# Tuning an antibody Fv against a protein adenylyltransferase

The starting design was an antibody Fv modelled against two helical stretches of a protein adenylyltransferase, whose sequence here may cover just one domain.

Target: MNAEEIKKKAVPILKRYGVARAGVFGSMARGDAGAGSDVDILVELPKGASLLDLAGLKIELEGGLGNEVDVLTYNSLYPLLKERILSEEVAIL

Starting Fv: VH: EVQLQQSGAELVRPGALVKLSCKASGFTITKYLLHWVKQRPEQGLELIGWIVAKEGGAIYDPKFQDKASITADTSSNTAYLQLSSLTSEDTAVYYCARFDPLKNTYWGQGTTLTVSS VL: DIKMTQSPSSMSASLGESVTITCKASRDIDKFVSWYQQKPWKSPKTLIYYADNLEDGVPSRFSGSGSGQDYSLTISSLESDDTATYYCLQSHKRPYTFGSGTKLELK

Folding the sequences together gives this model.
């Protein structure tokens, strides 16, 4: 599964959660994913979203993609991780 | 095979409290969102809310916020709908369902609740 | 809340005829619509998801179409087993909302 396939399946789900900005990072973004690699997605949640909304989004993305998904928010990144993650991010929304 | 087995019919008095159950098999409730739906006779379907069983929290349609409590017991793979301060307006069939945004929906068989004054 | 206006509320049709049921959303719902069949005293059954995808095991005489705010369910070559009430559901924005239903009876 590549970033374009992830975009096609994930964007409808992301829009239902009011997400306006999202990208893929990690092995799927670098193109070095193996079998069983997680899909790593970075999202900007709308104002007022809760941790429960984030958990629901993760569950629905996993259902939609048929793969394990890690969902992070831009605001939750430590400075050093943020630099590395944004350097490899492939925008999907 | 995915199945949602709901508890049996209930006949209760106004003002009472009732707890309906929905036992899942063929999947683990922490990996999906489970929903509860109300249907009154000759009326449409209304979403009550849904649970993120992994986190133990539920999201409700505003009209049910003060009527319904949705919980889950992950060890028994079972979700629950509790309805309080029952009135004749609560007489309905209640369904649990597993909605998937890009795939099929699985429905329980429904539980009939009758609130008799 | 997104309102789903479903029409007609009821209809009669003969075996072998083709019928179309419509749902109009109050806002663009980006194909997040599903269609359900419900027979008396039974739970709903999924027919169509994401506007035009046929659920496994559903006969191909059922089809869905639409985009934006306007969606439809078509049943071609009606059979006696198709006597039921049909509902649409939008799942674009919470709260998810159902159409009011269409009761289909065979003559």
């Amino acid at each position: 599964m590549n970033a374009e396939e992830i975009k096609k399946k994930a964007v409808p789900i992301l829009k239902r959660y009011g997400v306006a900005r999202a990208g893929v990072f990690g092995s799927m973004a670098r193109g070095d994913a193996g079998a069983g690699s997680d899909v790593d997605i970075l999202v900007e949640l709308p104002k007022g979203a809760s941790l429960l909304d984030l958990a629901g989004l993760k569950i629905e993305l996993e259902g939609g993609l048929g793969n394990e998904v890690d969902v992070l928010t831009y605001n939750s990144l430590y400075p050093l991780l943020k630099e590395r993650i944004l350097s490899e991010e492939v925008a999907i929304l | 095979e995915v199945q949602l087995q709901q508890s049996g019919a209930e006949l209760v008095r106004p003002g009472a409290l009732v707890k309906l159950s929905c036992k899942a098999s063929g999947f683990t409730i922490t990996k999906y969102l489970l929903h509860w739906v109300k249907q009154r006779p000759e009326q449409g379907l209304e979403l009550i809310g849904w649970i993120v069983a992994k986190e133990g929290g539920a999201i409700y349609d505003p009209k049910f916020q003060d009527k319904a409590s949705i919980t889950a017991d992950t060890s028994s793979n079972t979700a629950y709908l509790q309805l309080s301060s029952l009135t004749s307006e609560d007489t309905a069939v209640y369904y649990c369902a597993r909605f998937d945004p890009l795939k099929n929906t699985y429905w329980g068989q429904g539980t009939t609740l009758t609130v008799s004054s | 809340d997104i309102k789903m206006t479903q029409s007609p509320s009821s209809m009669s049709a003969s075996l072998g005829e083709s019928v179309t049921i419509t749902c109009k959303a109050s806002r663009d719902i980006d194909k997040f619509v599903s269609w359900y069949q419900q027979k008396p005293w039974k739970s709903p059954k999924t027919l169509i998801y994401y506007a035009d995808n046929l659920e496994d095991g559903v006969p191909s005489r059922f089809s869905g179409s639409g985009s934006g705010q306007d969606y439809s369910l078509t049943i071609s070559s009606l059979e006696s087993d198709d006597t039921a009430t049909y509902y649409c559901l939008q799942s674009h924005k919470r709260p998810y909302t159902f159409g009011s239903g269409t009761k289909l009876e065979l003559k």

Numbering runs sequentially along each chain. All structures and changes in binding below were computed, and none was measured.

Heavy-chain L33, V52, E55 and I59 lay along the target helix carrying L52, A55, G56, I59 and E60. Light-chain F32, S91, R94 and Y96 met the other helix around target P12, R16 and Y17. In CDR-H3, heavy-chain P101 spanned target R16 and E60, while heavy-chain K103 hydrogen-bonded to the backbone of target G63. Each variant was built on the best design up to that point, called the parent, and compared with it.

## 1. Heavy-chain D100M

Heavy-chain D100, in CDR-H3, had no lasting contact with the target. Methionine came out ahead in the prediction and was kept. It packed against target I59 and E60, while heavy-chain K31 gained a salt bridge to target E68 and light-chain R94 moved close to the like-charged target R16. A flexible hydrophobic side chain probably suited target I59 better, and it also removed a negative charge near target E60.

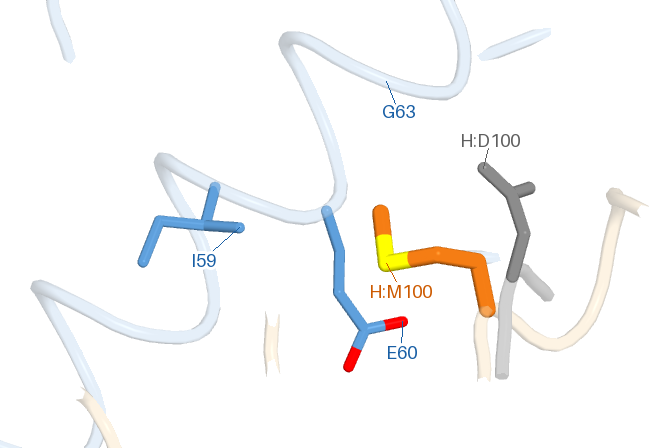
Heavy-chain D100M beside target I59, E60 and G63, with the old side chain gray, the new one orange and target residues blue. Here and below, any dashes link polar atoms that lie close in one sampled model; only those that persist from model to model count as bonds in the text.

## 2. Heavy-chain V52P and I59M

In CDR-H2, heavy-chain V52 rested on target L52 and A55, and heavy-chain I59 also touched target L52. Replacing both was predicted to be very damaging, so the parent stayed. The complex could not be modelled with confidence. Proline may have distorted the loop, but the two mutations cannot be judged separately.

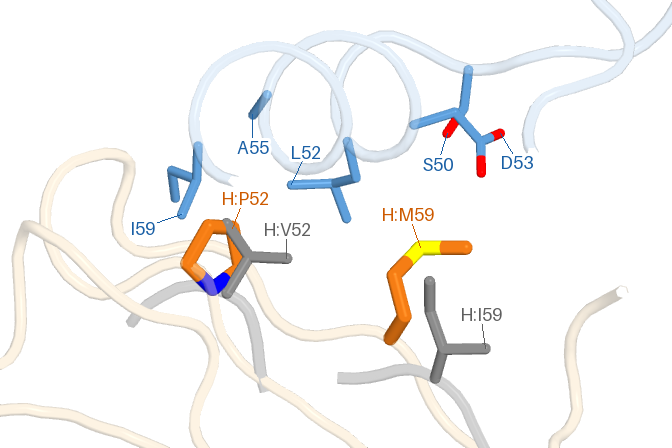
Heavy-chain V52P and I59M with target S50, L52, D53, A55 and I59.

## 3. Heavy-chain E55A

Heavy-chain E55, also in CDR-H2, lay against target L52 and A55. With alanine, computed binding went up, and this variant became the parent.

The alanine only grazed those residues. Light-chain R94 traded its proximity to target R16 for a salt bridge with target D53, light-chain Y50 reached target P12, and heavy-chain K103 lost its hydrogen bond. Taking a carboxylate off a nonpolar surface likely helped, and a smaller residue may have let the Fv settle differently.

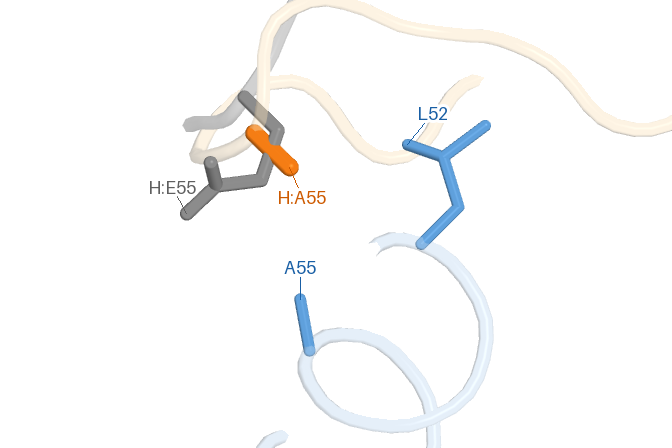
Heavy-chain E55A next to target L52 and A55.

## 4. Heavy-chain A55W

Tryptophan next replaced that alanine, which had just brushed target L52 and A55. The variant fell far behind in the prediction and was dropped, with no reliable binding pose. Since alanine outperformed both glutamate and tryptophan, the position probably has little room, even for a hydrophobic side chain.

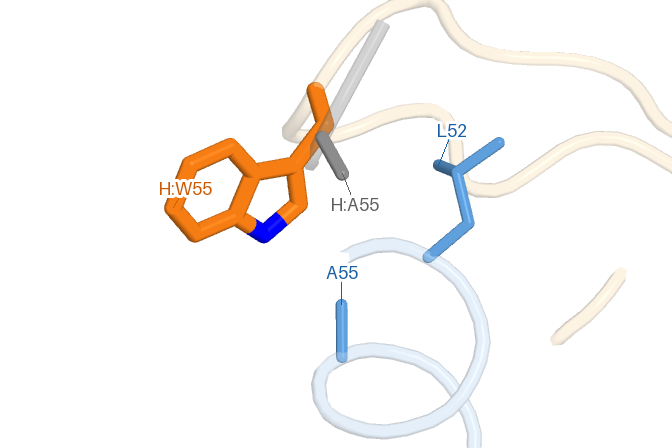
Heavy-chain A55W with target L52 and A55.

## 5. Heavy-chain L102N

In the parent, heavy-chain L102 of CDR-H3 packed against target I13. Asparagine was expected to reduce affinity, and leucine was retained. The new residue made no steady contact. Heavy-chain P101 picked up target I13, but heavy-chain M100 lost target I59 and light-chain Y50 lost target P12. A short polar amide was presumably a poor partner for isoleucine.

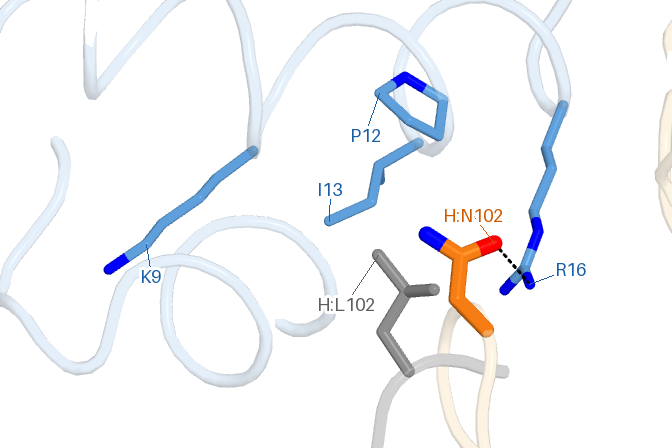
Heavy-chain L102N near target K9, P12, I13 and R16.

## 6. Light-chain Y96G

Light-chain Y96, in CDR-L3, hydrogen-bonded to target R16. Glycine was predicted to impair binding severely and was not adopted. It made no lasting target contact, and heavy-chain M100 came off target I59, although heavy-chain V52 and L102 gained target G56 and P12, respectively. Besides the hydrogen bond, the loss of the ring may have removed support where the two antibody chains meet.

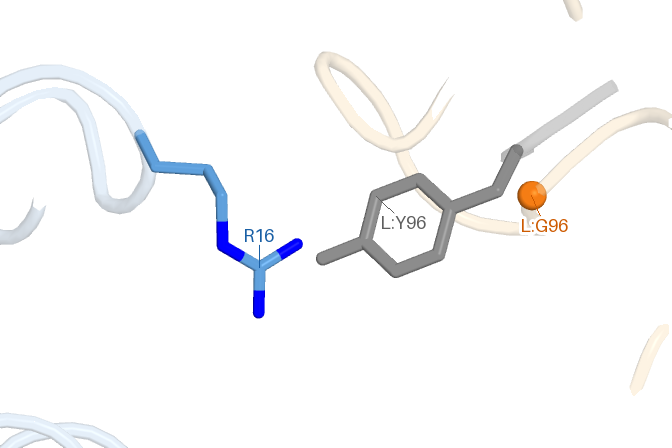
Light-chain Y96G and target R16.

## 7. Heavy-chain L33I

Heavy-chain L33, in CDR-H1, sat on target I59 and E60. Changing it to its isomer sent computed binding sharply down, so leucine stayed. Isoleucine touched target G56 and E60 but no longer I59, while heavy-chain K103 regained its hydrogen bond to target G63. Branching closer to the backbone may have spoiled the fit, although this modest shift in contacts hardly explains so large an effect.

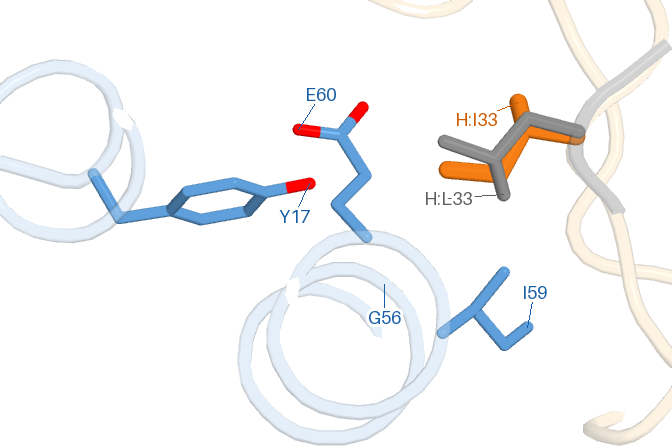
Heavy-chain L33I among target Y17, G56, I59 and E60.

## 8. Heavy-chain M100D

This mutation restored the original aspartate in place of heavy-chain M100, which was packing on target I59. It came out behind in the prediction, and methionine remained. Aspartate again found no stable partner, heavy-chain K103 left target G63, and light-chain Y50 left target P12. Methionine was thus favored both with and without heavy-chain E55A, which supports a role for hydrophobic packing here.

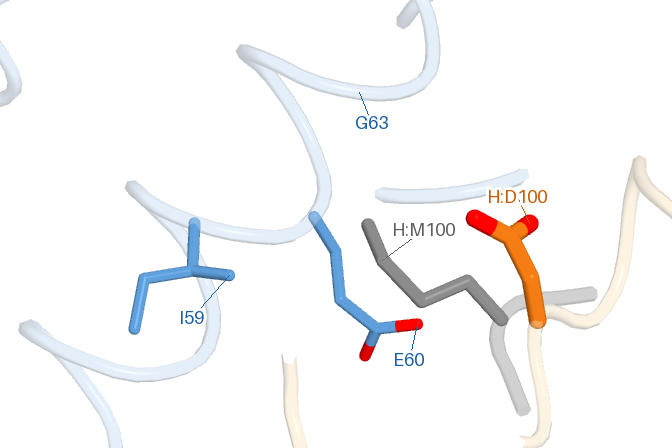
Heavy-chain M100D beside target I59, E60 and G63.

## 9. Heavy-chain G57L

Heavy-chain G57, in CDR-H2, made only glancing contact with target L52. Leucine was expected to reduce affinity greatly and was discarded. No convincing complex emerged, so there were no contacts to inspect. The loop may need a backbone conformation that favors glycine, or there may be no space for a side chain.

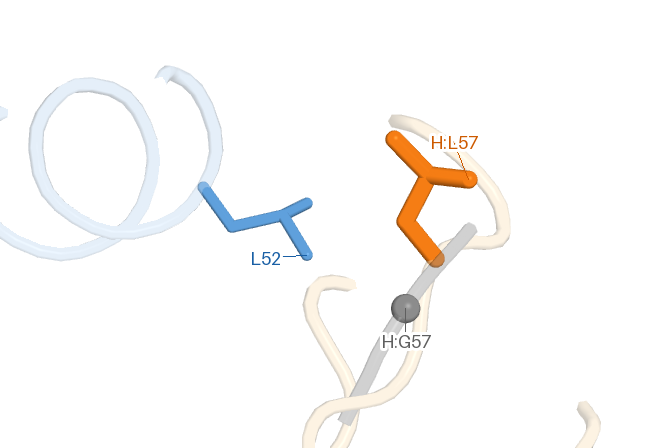
Heavy-chain G57L near target L52.

## 10. Heavy-chain P101L

Heavy-chain P101, in CDR-H3, packed against target R16 in the parent. Leucine was predicted to be advantageous and was carried forward.

It covered target P12, I13 and R16, and its backbone hydrogen-bonded to target E60. Unlike proline, leucine has a backbone NH to donate, so the mutation plausibly improved both polar and nonpolar contact. Heavy-chain L102 also reached target K9. These gains apparently outweighed the loss of the hydrogen bonds from light-chain S91 and Y96 to target R16.

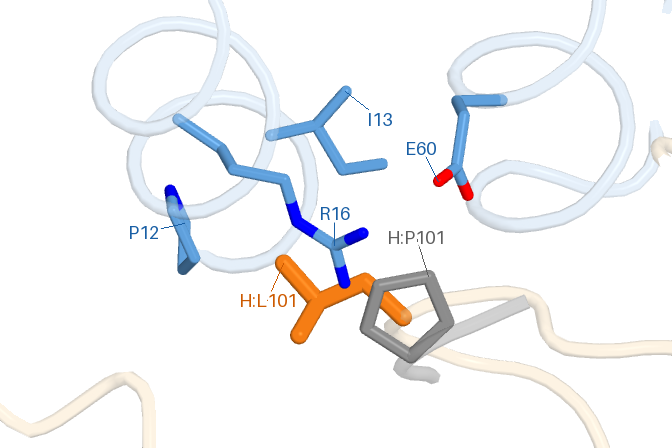
Heavy-chain P101L with target P12, I13, R16 and E60.

## 11. Heavy-chain V52W and K103H

Heavy-chain V52 was touching target A55, and heavy-chain K103 lay against target G63. Together, tryptophan and histidine were predicted to impair binding badly, and neither was kept. The Fv could not be placed with confidence. Crowding by tryptophan was plausible, but the histidine could also have contributed.

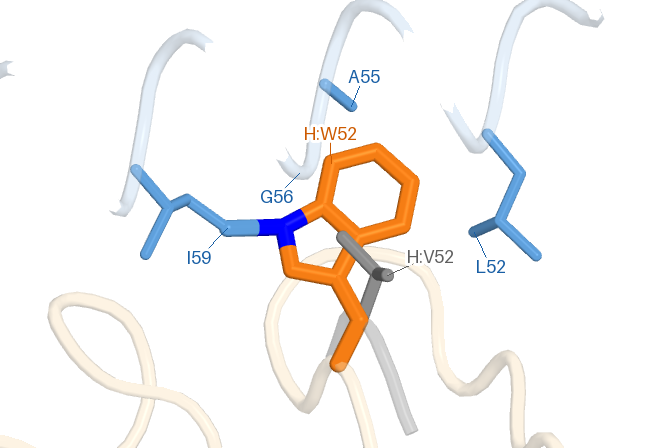
Heavy-chain V52W with target L52, A55, G56 and I59.

## 12. Heavy-chain V52L

Here heavy-chain V52, still against target A55, was changed alone. Computed binding dropped steeply with leucine, leaving the parent in place. Leucine retained the contact and extended to target I59, so touching more of the target was no guarantee of a better prediction. The contacts gave no clear explanation, though the loop may depend on valine's compact shape.

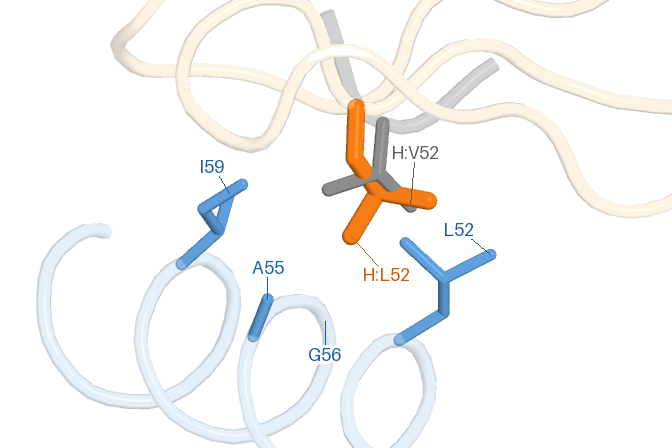
Heavy-chain V52L beside target L52, A55, G56 and I59.

## 13. Light-chain S91K

Light-chain S91, in CDR-L3, was making only marginal contact with target R16. The lysine variant came out far behind in the prediction and was set aside. Its backbone hydrogen-bonded to target R16, but light-chain R94 lost its salt bridge to target D53. A long, positively charged side chain beside an arginine probably caused both crowding and repulsion.

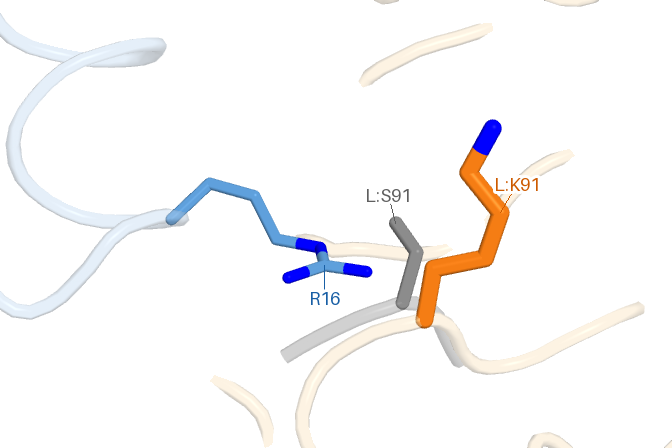
Light-chain S91K and target R16.

## 14. Heavy-chain T105Q and light-chain F32Y

Heavy-chain T105, in CDR-H3, had no persistent target contact, whereas light-chain F32, in CDR-L1, packed on target P12, K15 and R16. The pair was expected to enhance affinity, and both mutations entered the parent.

Tyrosine kept the packing on target P12 and R16 and added hydrogen bonds to the backbone of both. Glutamine made no steady contact, and heavy-chain L102 lost touch with target G64. The added hydroxyl offered a plausible explanation, but neither mutation was tried alone, so the gain belongs to the pair.

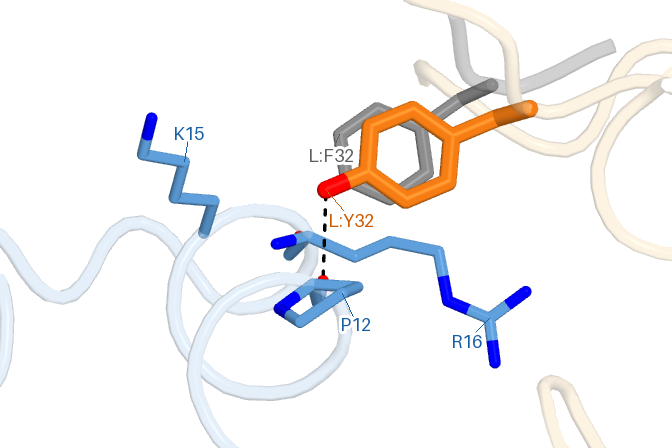
Light-chain F32Y with target P12, K15 and R16.

## 15. Heavy-chain L33R and G57D

Heavy-chain L33 packed on target I59 and E60, while heavy-chain G57 skimmed target L52. Introducing the two charged residues was predicted to be highly damaging, and the parent was unchanged. No dependable pose was found. Both positions had already proved sensitive to single mutations, so either change or both could have been responsible.

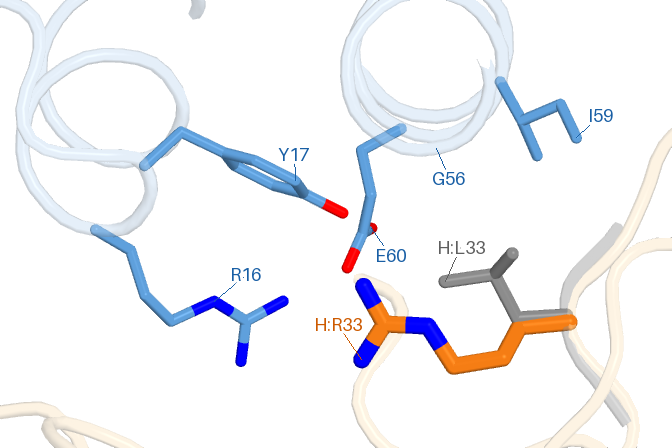
Heavy-chain L33R, with the variant laid onto the parent's pose, among target R16, Y17, G56, I59 and E60.

## 16. Heavy-chain L101K

Heavy-chain L101 covered target P12, I13 and R16 and made a backbone hydrogen bond to target E60. With lysine, computed binding went far down, so leucine was kept. The prediction gave no trustworthy arrangement of the complex. Lysine could have supplied the same backbone NH, which suggests that the problem was a positive charge on a nonpolar patch beside target R16.

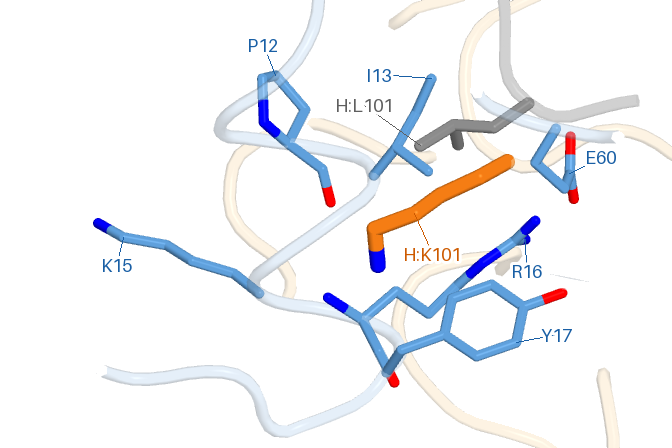
Heavy-chain L101K, with the variant laid onto the parent's pose, among target P12, I13, K15, R16, Y17 and E60.

## 17. Light-chain Y50L

Light-chain Y50, in CDR-L2, rested against target P12. Leucine was predicted to be tolerated, with essentially no change, and the parent kept its tyrosine. The contact with target P12 survived, heavy-chain L102 regained target G64, and light-chain Y32 lost its hydrogen bond to the backbone of target R16. Either an aromatic or an aliphatic side chain seemed adequate here.

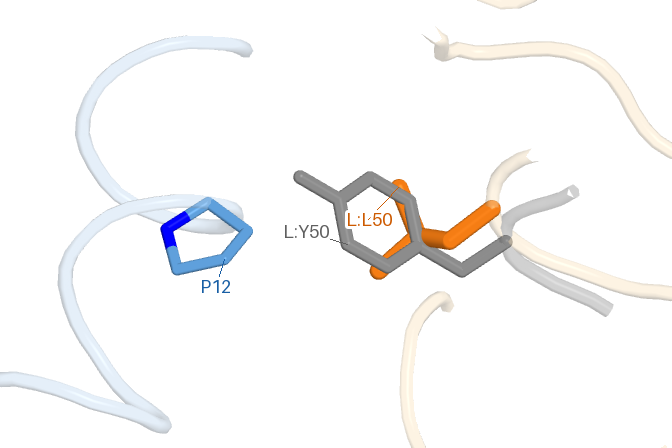
Light-chain Y50L against target P12.

## The best design and what the target wants

Variant 14 was the best overall and came out far ahead of the start in the prediction, with a confidently modelled interface. It carried heavy-chain E55A, D100M, P101L and T105Q, plus light-chain F32Y.

Best Fv: VH: EVQLQQSGAELVRPGALVKLSCKASGFTITKYLLHWVKQRPEQGLELIGWIVAKAGGAIYDPKFQDKASITADTSSNTAYLQLSSLTSEDTAVYYCARFMLLKNQYWGQGTTLTVSS VL: DIKMTQSPSSMSASLGESVTITCKASRDIDKYVSWYQQKPWKSPKTLIYYADNLEDGVPSRFSGSGSGQDYSLTISSLESDDTATYYCLQSHKRPYTFGSGTKLELK

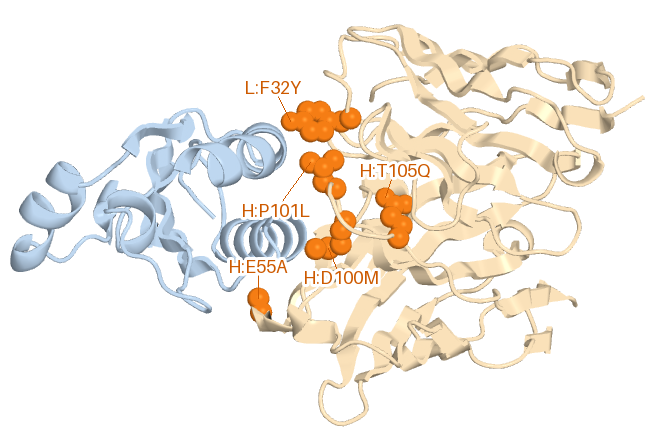
The whole final complex, with the target pale blue, the binder pale orange and side chains that differ from the start as orange spheres.

The predictions favor hydrophobic cover on both helices. Heavy-chain L33 and M100 sat on target I59 and E60, heavy-chain V52 and I59 on target L52, and heavy-chain L101 and L102 on the patch formed by target K9, P12, I13 and R16. Shape mattered as well, since even isoleucine at heavy-chain 33 or leucine at heavy-chain 52 was predicted to be very costly.

Polar contacts complemented this packing. The heavy-chain L101 backbone bonded to target E60, light-chain Y32 to the target backbone at P12 and R16, and light-chain S91 to target R16. Heavy-chain K31 formed salt bridges with target E62 and E68, as did light-chain R94 with target D53, though neither binder residue was tested by mutation.

The predictions also favor small residues at heavy-chain 55 and 57 and retaining light-chain Y96, while light-chain 50 accepts tyrosine or leucine. They argue against extra bulk at heavy-chain 52, 55 and 57, short polar or acidic residues on the hydrophobic contacts of CDR-H3, and lysine beside target R16 at heavy-chain 101 or light-chain 91.